Designing a minibinder for an HD/PDEase domain protein

The target is an HD/PDEase domain-containing protein from the Terrabacteria group, and its sequence here may cover just one domain: MFKEELIKEMKNYFGDDQRRIEHALQVTNYAERLIKLYQGDDINPEVIIYSAILHDIGIHQAEKKYNSPAGKYQEIEGPPIAKEILTSFDINKELIEEICQIIGHHHSPGTIKTTNFKLLYDADWLVNLPEEYGLENQKKPLAEVIDKIYLSDVAKSLAKSLFIKSFS

The binding site is largely helical, with aromatic and aliphatic side chains among charged ones. Our starting binder has 82 residues: LFVLRRRGAEMGLPHFEIAEILFRYAAEETDDPAMKAVYAELSAGVAEARQSGLTPELNERLVELNERLERLGAEVERRRRQ

Computed backbone of the complex, before any changes:
Amino acid sequence: MFKEELIKEMKNYFGDDQRRIEHALQVTNYAERLIKLYQGDDINPEVIIYSAILHDIGIHQAEKKYNSPAGKYQEIEGPPIAKEILTSFDINKELIEEICQIIGHHHSPGTIKTTNFKLLYDADWLVNLPEEYGLENQKKPLAEVIDKIYLSDVAKSLAKSLFIKSFS
Amino acid sequence: LFVLRRRGAEMGLPHFEIAEILFRYAAEETDDPAMKAVYAELSAGVAEARQSGLTPELNERLVELNERLERLGAEVERRRRQ
């Protein structure tokens, strides 16, 4: 596995954008936790972890080309950048294509139905939900929100443990 | 007071799902009848956006409702300070 090398390439790409680097690392950490907790055999940790490291790699190009980091522009710009980075490693071409597909849909759940996608998507929202919505003020609805937005049972359980039980 | 902070064009499906739930709960918890009604309309509007997509007309309605909610919240707070 080329995890550390890929993190180095992601850091080099973002440069001094510490916020984007930190987000990618947090998502990667949650992805690894979900992989450890997941009890099925229909995942590829390499695909999930590499997707987590690179999922936001399109943000700078989206801002440059469209004056917007909106998810649809990230989904356009991220896959080519991820492909170029991943191709420099001895990684199976089919895995690179799957990683690029995941990155290209990571704001558009419902199209890719693999557990690899679901765990990446859920790892991202384990970071995003508390950052965007201030969970302390949302305690009553939080179980319903978690059950609605997370795609995997393992992420729903982890989110409830982290965000509901920790605040009770 | 929960209000929409993202513009409609920047919201994706998970944001609409979250907002729908949060507005529904806010409607139940709010004592002010006018705010209750606005939260209910907001919840219905984001549910429509989630199911059928965000049209320009629906987006304009959501913005108007959100601004009305902010005005009502400020008025309720002024009354409490009197």
């Amino acid at each position: 596995m080329f995890k550390e090398e890929l993190i180095k390439e992601m850091k080099n790409y973002f440069g001094d954008d510490q916020r984007r680097i930190e987000h990618a690392l947090q998502v990667t950490n949650y992805a690894e936790r979900l992989i450890k907790l997941y009890q099925g055999d229909d995942i590829n940790p390499e695909v999930i972890i590499y997707s987590a490291i690179l999922h936001d790699i399109g943000i700078h190009q989206a801002e440059k080309k469209y004056n917007s980091p909106a998810g649809k522009y990230q989904e356009i710009e991220g896959p080519p950048i991820a492909k170029e980075i991943l191709t420099s490693f001895d990684i199976n071409k089919e895995l690179i294509e799957e990683i690029c597909q995941i990155i290209g849909h990571h704001h558009s759940p419902g199209t890719i139905k693999t557990t690899n996608f679901k765990l990446l998507y859920d790892a991202d929202w384990l970071v995003n939900l508390p950052e965007e919505y201030g969970l302390e003020n949302q305690k009553k609805p939080l179980a319903e929100v978690i059950d609605k937005i997370y795609l995997s049972d393992v992420a729903k359980s982890l989110a409830k443990s982290l965000f509901i039980k920790s605040f009770s | 007071l929960f209000v929409l902070r993202r513009r409609g064009a920047e919201m994706g499906l998970p944001h609409f799902e979250i907002a729908e739930i949060l507005f529904r709960y806010a409607a139940e918890e709010t004592d002010d009848p006018a705010m209750k009604a606005v939260y209910a309309e907001l919840s219905a509007g984001v549910a429509e956006a989630r199911q059928s997509g965000l049209t320009p007309e629906l987006n304009e309605r959501l913005v108007e409702l959100n601004e009305r909610l902010e005005r009502l919240g400020a008025e309720v707070e002024r009354r409490r300070r009197q």

The binder's first helix makes most of the contacts, setting Ile18 against the target's Trp125, Tyr133, Val145 and Ile149. Every substitution below is in the binder, and each mutant is built from and compared with the baseline, the best design so far. None of these binders has been made or tested; all structures and outcomes are computed.

1. Does binding drop with proline 14 to threonine and glutamate 17 to glutamine? Yes, it is predicted to drop sharply. In the baseline, these first-helix residues rest on the target's Trp125 and Lys148, respectively. The mutant cannot be placed reliably, so its contacts offer no explanation.

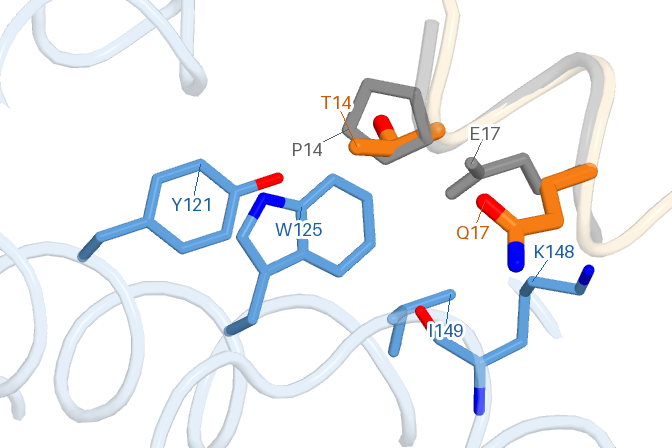
Proline 14 to threonine and glutamate 17 to glutamine, overlaid on the baseline pose, with old side chains gray, new ones orange, and target residues, including Trp125 and Lys148, blue. Each close-up shows one of several predicted models, with close polar atoms joined by dashes; a bond that most other predictions lack is treated as absent in the text.

2. Does tyrosine 25 to serine strengthen, weaken or preserve binding? It weakens it greatly, by this estimate. Farther along the first helix, Tyr25 lies against the target's Lys140 and Pro141 and hydrogen-bonds to its Glu144. No dependable pose emerges with serine, which may be too short to fill the ring's place.

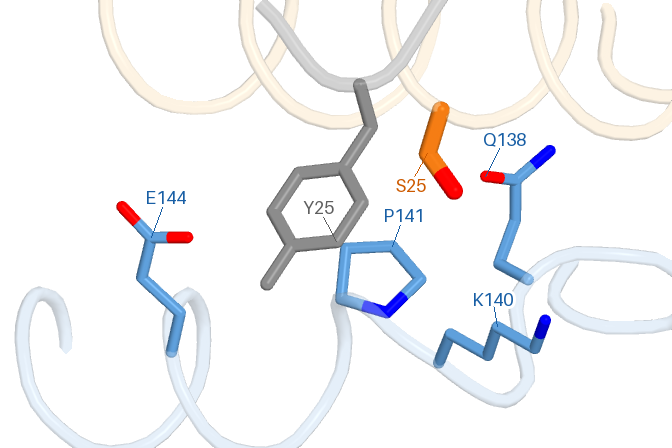
Tyrosine 25 to serine, beside target Lys140, Pro141 and Glu144.

3. What do glycine 12 to serine and proline 14 to leucine mean for target engagement? Little change is predicted. Loop position 12 still has no stable partner, while Leu14 keeps target Trp125 and adds Ile149. Elsewhere, binder Glu17 gains a salt bridge to target Lys148, but binder Ile18 loses Trp125. Gains and losses may cancel, and the baseline stays.

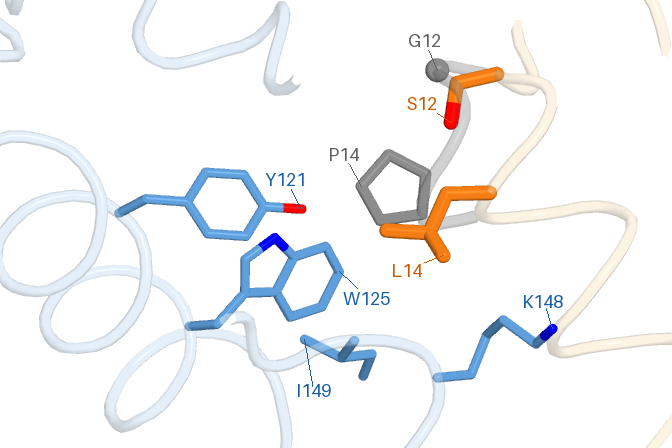
Proline 14 to leucine and glycine 12 to serine, with target Trp125 and Ile149.

4. Does binding fall with alanine 19 to asparagine and tyrosine 25 to histidine? No, predicted binding climbs, and both substitutions carry forward. Ala19, in the first helix, has no lasting contact, whereas asparagine's amide reaches target Tyr133 for a hydrogen bond and packing. His25 stays against target Lys140 and Pro141 but lacks the bond to Glu144. Neither substitution is tried alone, so the gain belongs to the pair.

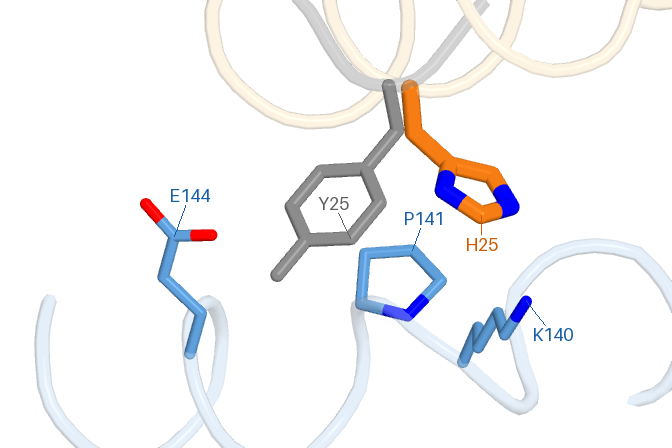
Tyrosine 25 to histidine, beside target Lys140, Pro141 and Glu144.

5. Is binding stronger, weaker or unchanged with proline 14 to threonine, isoleucine 18 to valine and asparagine 19 to alanine? Much weaker, by this prediction. Thr14 adds a hydrogen bond to target Tyr121 and contact with Ile149. However, Val18 loses target Trp125 and Ala19 gives up target Tyr133, losses that plausibly outweigh the additions.

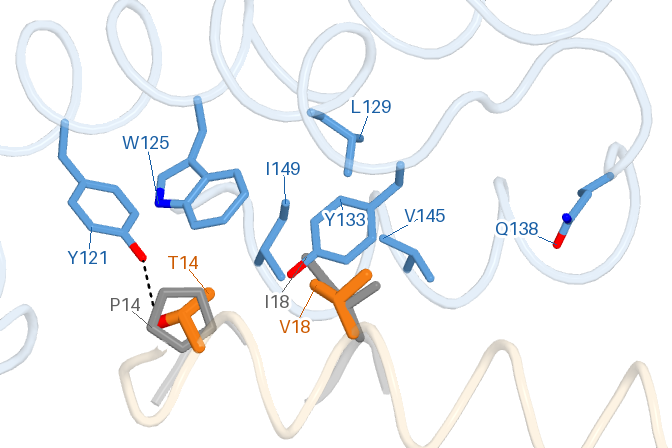
Isoleucine 18 to valine and proline 14 to threonine, with target Tyr121, Trp125 and Tyr133.

6. How does engagement respond to proline 14 to aspartate, glutamate 17 to arginine and glutamate 29 to aspartate? It is expected to be far weaker. With these first-helix changes, the binder docks differently. Position 14 leaves target Trp125, while position 17 trades target Lys148 for Trp125 and a salt bridge with Glu132. Position 29 switches its salt bridge from target Lys140 to Lys148. The rearranged charges may favor a poorer fit.

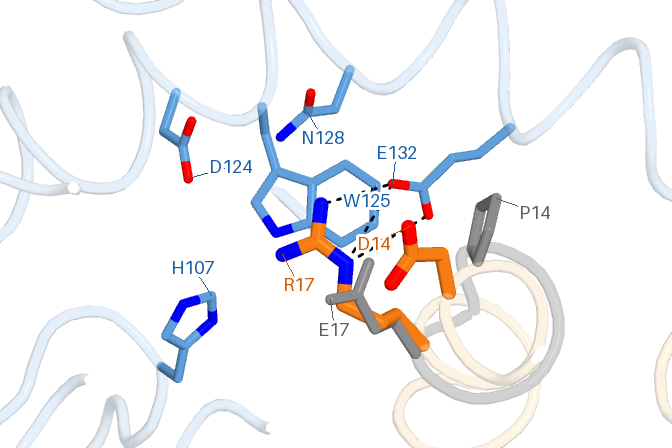
Glutamate 17 to arginine and proline 14 to aspartate near target Trp125 and Glu132, with the baseline overlaid on the new pose.

7. Does isoleucine 18 to valine alone lower binding? Yes, predicted binding drops. Valine, one carbon smaller, retains the target's Tyr133, Val145 and Ile149 but no longer reaches Trp125. Isoleucine's extra length appears to help fill this hydrophobic patch.

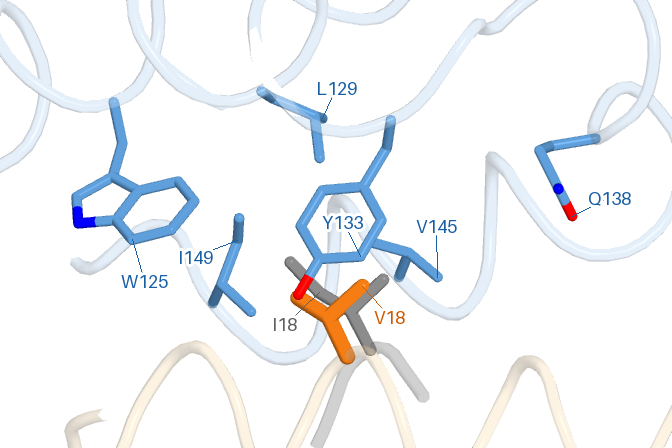
Isoleucine 18 to valine, among target Trp125, Tyr133, Val145 and Ile149.

8. Do proline 14 to threonine, isoleucine 18 to valine and leucine 22 to phenylalanine strengthen, weaken or preserve binding? They weaken it severely, as modelled. The original residues span the site, from Pro14 on target Trp125 to Leu22 on target Tyr133, Gln138 and Pro141. The mutant's placement is uncertain, and although valine is costly alone, it may not explain the whole loss.

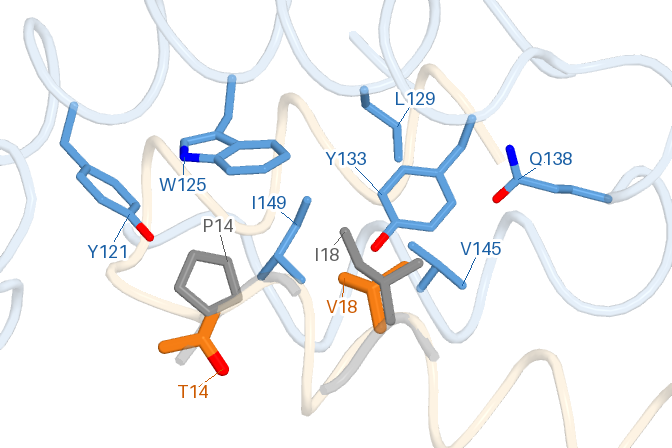
Isoleucine 18 to valine and proline 14 to threonine, overlaid on the baseline pose near target Tyr121 and Trp125.

9. What does glycine 12 to aspartate do to engagement? Stronger engagement is predicted, making this the new baseline. Where glycine offers no side chain, Asp12 reaches from the binder's loop to lie against target His107 and hydrogen-bond with it. A carboxylate is a good acceptor for histidine, and may supply reach or charge that the earlier serine lacks.

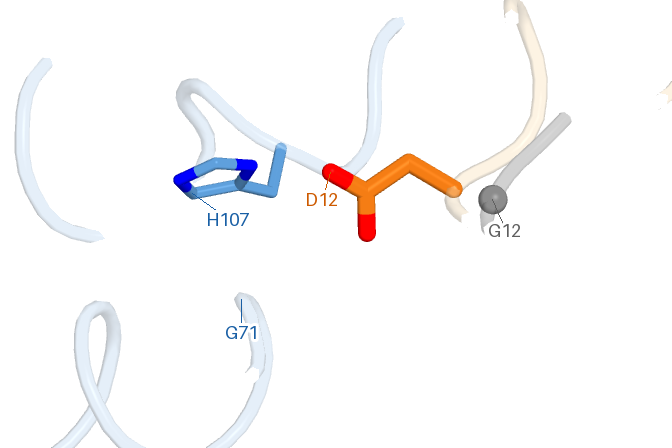
Glycine 12 to aspartate, with target Gly71 and His107.

10. Does binding drop with glutamate 17 to histidine? Yes, steeply, according to the prediction. Glu17 lies along target Lys148, and the mutant has no trustworthy pose. A rigid, polar ring may fit poorly beside that lysine, and it also gives up glutamate's complementary charge.

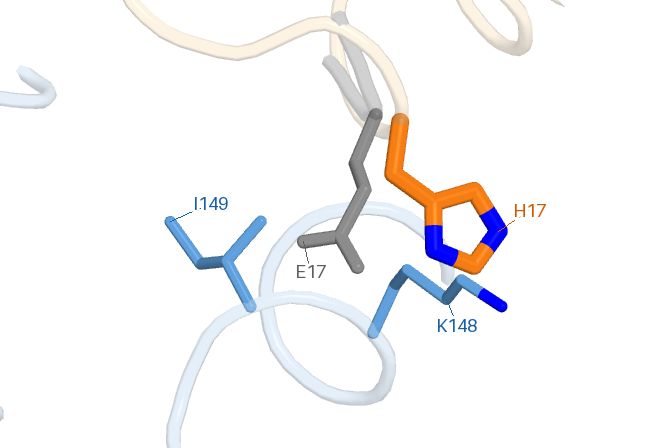
Glutamate 17 to histidine, overlaid on the baseline pose beside target Lys148 and Ile149.

11. Will histidine 25 to glutamate strengthen, weaken or preserve binding? It weakens it greatly, by this estimate. His25 rests on target Pro141, but with glutamate the binder finds no convincing placement. Losing the ring and bringing a negative charge near target Glu144 could both contribute.

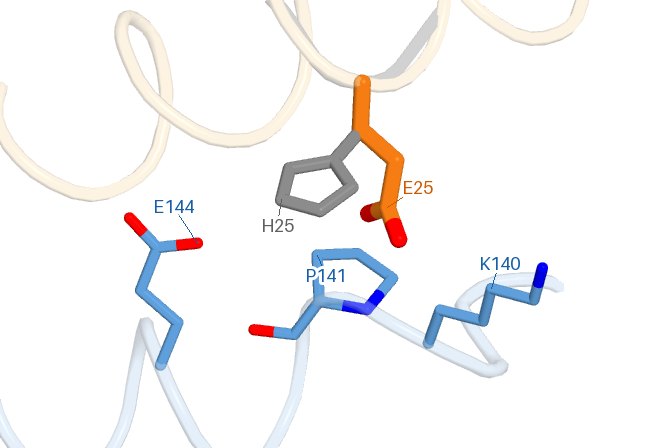
Histidine 25 to glutamate, overlaid on the baseline pose near target Pro141 and Glu144.

12. What follows for engagement from arginine 24 to tyrosine and histidine 25 to leucine? A large loss is predicted. The pair removes both the charge that bridges to target Glu144 and the ring that meets target Pro141. Either could matter, but the new pose is too uncertain to interpret.

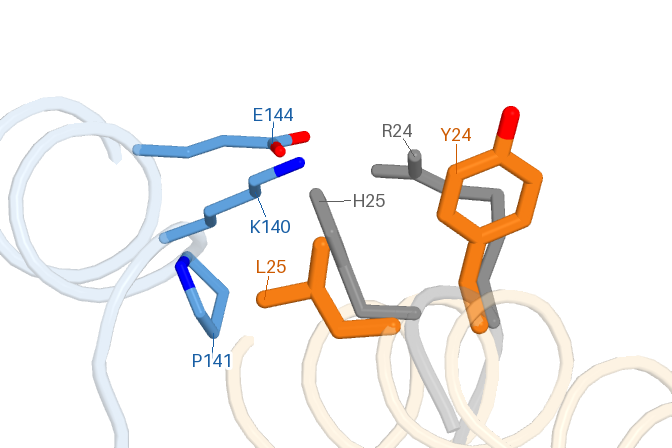
Histidine 25 to leucine and arginine 24 to tyrosine, overlaid on the baseline pose near target Pro141 and Glu144.

13. Does binding fall with phenylalanine 2 to aspartate, arginine 6 to lysine and isoleucine 18 to leucine? Yes, computed binding falls a long way. The binder's opening loop loses its packing on target Tyr133 and its salt bridge to Glu132, even though lysine keeps the positive charge. The pose shifts, with Leu18 meeting target Glu132 in place of Tyr133 and Val145. Together, the original residues may help orient the binder.

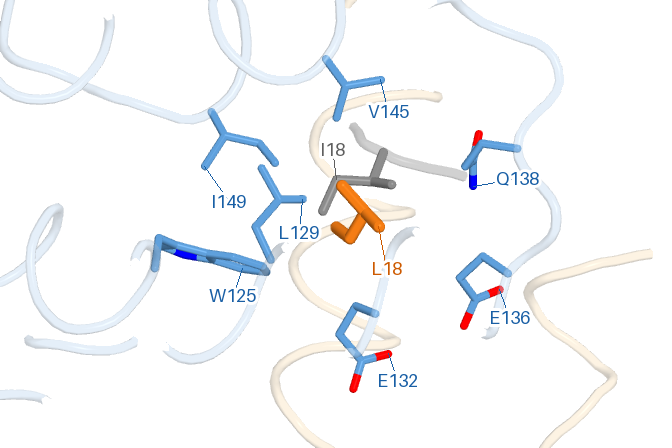
Isoleucine 18 to leucine, with target Trp125, Glu132 and Ile149.

14. Is binding stronger, weaker or unchanged with phenylalanine 2 to methionine, leucine 13 to glutamate and proline 14 to leucine? Far weaker, as modelled. Met2 leaves target Tyr133 and only grazes Gln138, while Glu13 loses a faint contact with target Pro109. Leu14 keeps target Trp125 but exchanges Tyr121 for Lys148 and Ile149. Knock-on effects may matter too: binder Asp12 lets go of target His107, and binder Ile18 of target Trp125.

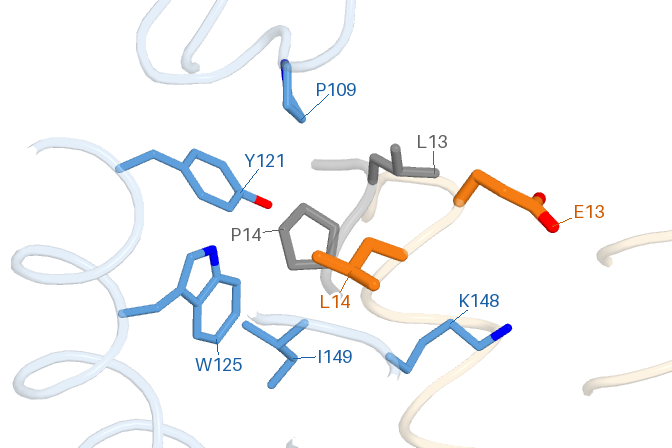
Proline 14 to leucine and leucine 13 to glutamate, with target Pro109, Tyr121 and Trp125.

15. How does engagement respond to proline 14 to threonine, glutamate 17 to leucine and leucine 22 to phenylalanine? It is predicted to strengthen, and all three join the baseline. Thr14 turns proline's packing on target Tyr121 into a hydrogen bond, keeps Trp125 and adds Ile149. Leu17 retains target Lys148 and also reaches Ile149, while Phe22 adds target Val145 to leucine's contacts. Broader hydrophobic coverage may outweigh binder Arg24 now sitting near the similarly charged target Lys148. Thr14 and Phe22 also appear in mutant 8, so context seems to matter.

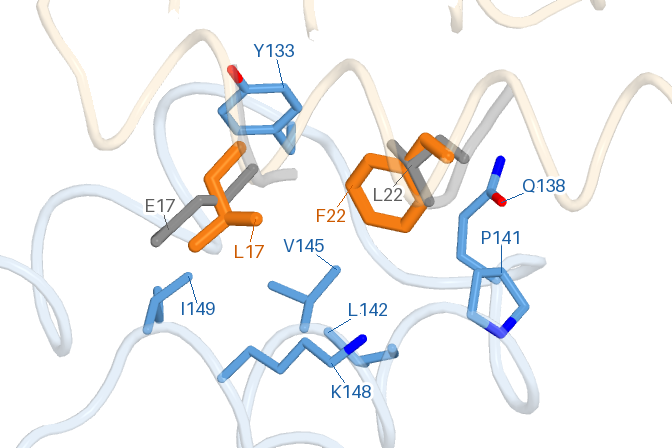
Leucine 22 to phenylalanine and glutamate 17 to leucine, with target Tyr133, Val145, Lys148 and Ile149.

16. Do isoleucine 18 to valine and glutamate 67 to arginine lower binding? Yes, predicted binding drops. Val18 loses the target's Trp125 and Leu129, though binder Arg5 gains contact with target Glu132. Position 67, in the third helix, has no stable target partner either way, so the likelier cause is valine, as in mutant 7.

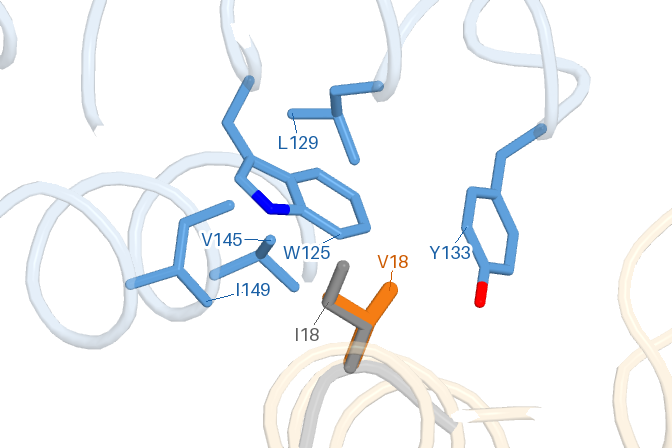
Isoleucine 18 to valine, with target Trp125, Leu129 and Tyr133.

17. Does methionine 35 to leucine strengthen, weaken or preserve binding? It roughly preserves it, by this estimate. This swap of hydrophobic residues lies in the second helix, where neither makes lasting contact with the target. The baseline keeps methionine.

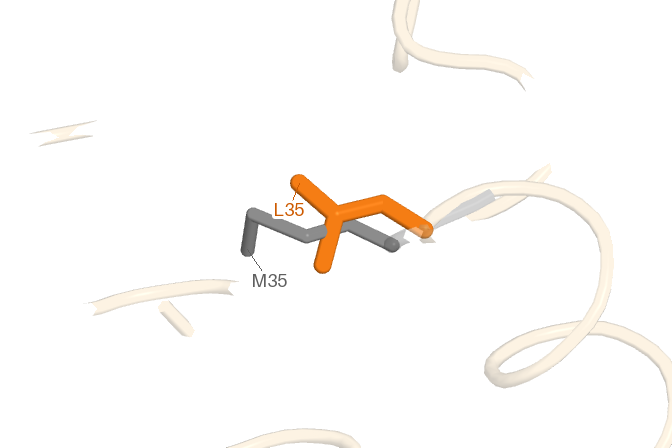
Methionine 35 to leucine, with no target residue close enough to draw.

18. What do glutamate 10 to aspartate, histidine 15 to arginine and isoleucine 18 to valine mean for engagement? Little change is expected, and the baseline stands. Loop position 10 goes from brushing target Pro69 and Ala70 to hydrogen-bonding with Ser68. Arg15 keeps target Trp125, loses Tyr133 and replaces a hydrogen bond to Glu132 with a salt bridge. Val18 again loses target Trp125 and Leu129, a cost the new polar contacts may offset.

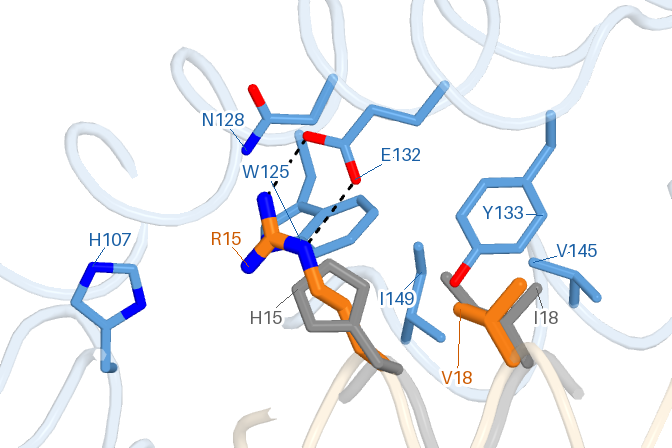
Isoleucine 18 to valine and histidine 15 to arginine, with target Trp125, Glu132 and Tyr133.

The best design is mutant 15, which has a confidently modelled interface and is predicted to bind far better than the start. It carries the new residues Asp12, Thr14, Leu17, Asn19, Phe22 and His25: LFVLRRRGAEMDLTHFLINEIFFRHAAEETDDPAMKAVYAELSAGVAEARQSGLTPELNERLVELNERLERLGAEVERRRRQ

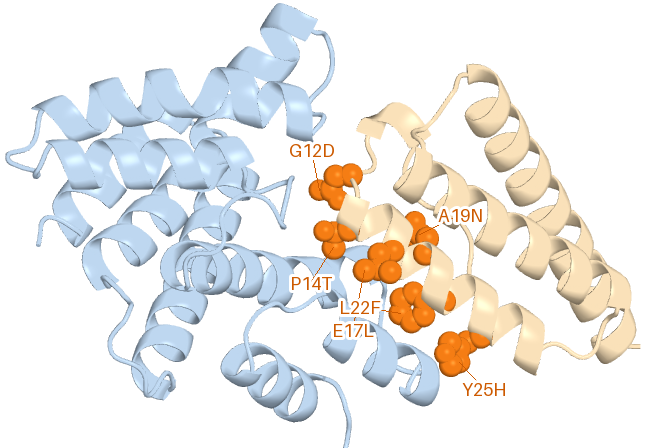
The final complex, with the target pale blue, the binder pale orange and side chains that differ from the start as orange spheres.

So what does this target want? The predictions favor a helix with a well-filled hydrophobic face. At its center is Ile18, long enough to reach the target's Trp125 and Leu129. Around it, binder Leu17, Ile21 and Phe22 cover the target's Val145, Lys148 and Ile149, although the support for Leu17 and Phe22 comes only as a set with Thr14.

Around that core, the predictions favor polar side chains with specific partners: Asp12 for target His107, Thr14 for target Tyr121, Asn19 for target Tyr133, Arg6 and His15 for target Glu132, and Arg24 for target Glu144. Rings also feature, with Phe2 on target Tyr133 and a histidine or tyrosine at position 25 against target Pro141.

The same predictions argue against shortening binder Ile18, putting serine or glutamate at position 25, or putting histidine at 17. Combinations that strip the opening loop's contacts or rearrange the first helix's charges also fare badly. A new contact is best weighed against whatever the rest of the interface gives up.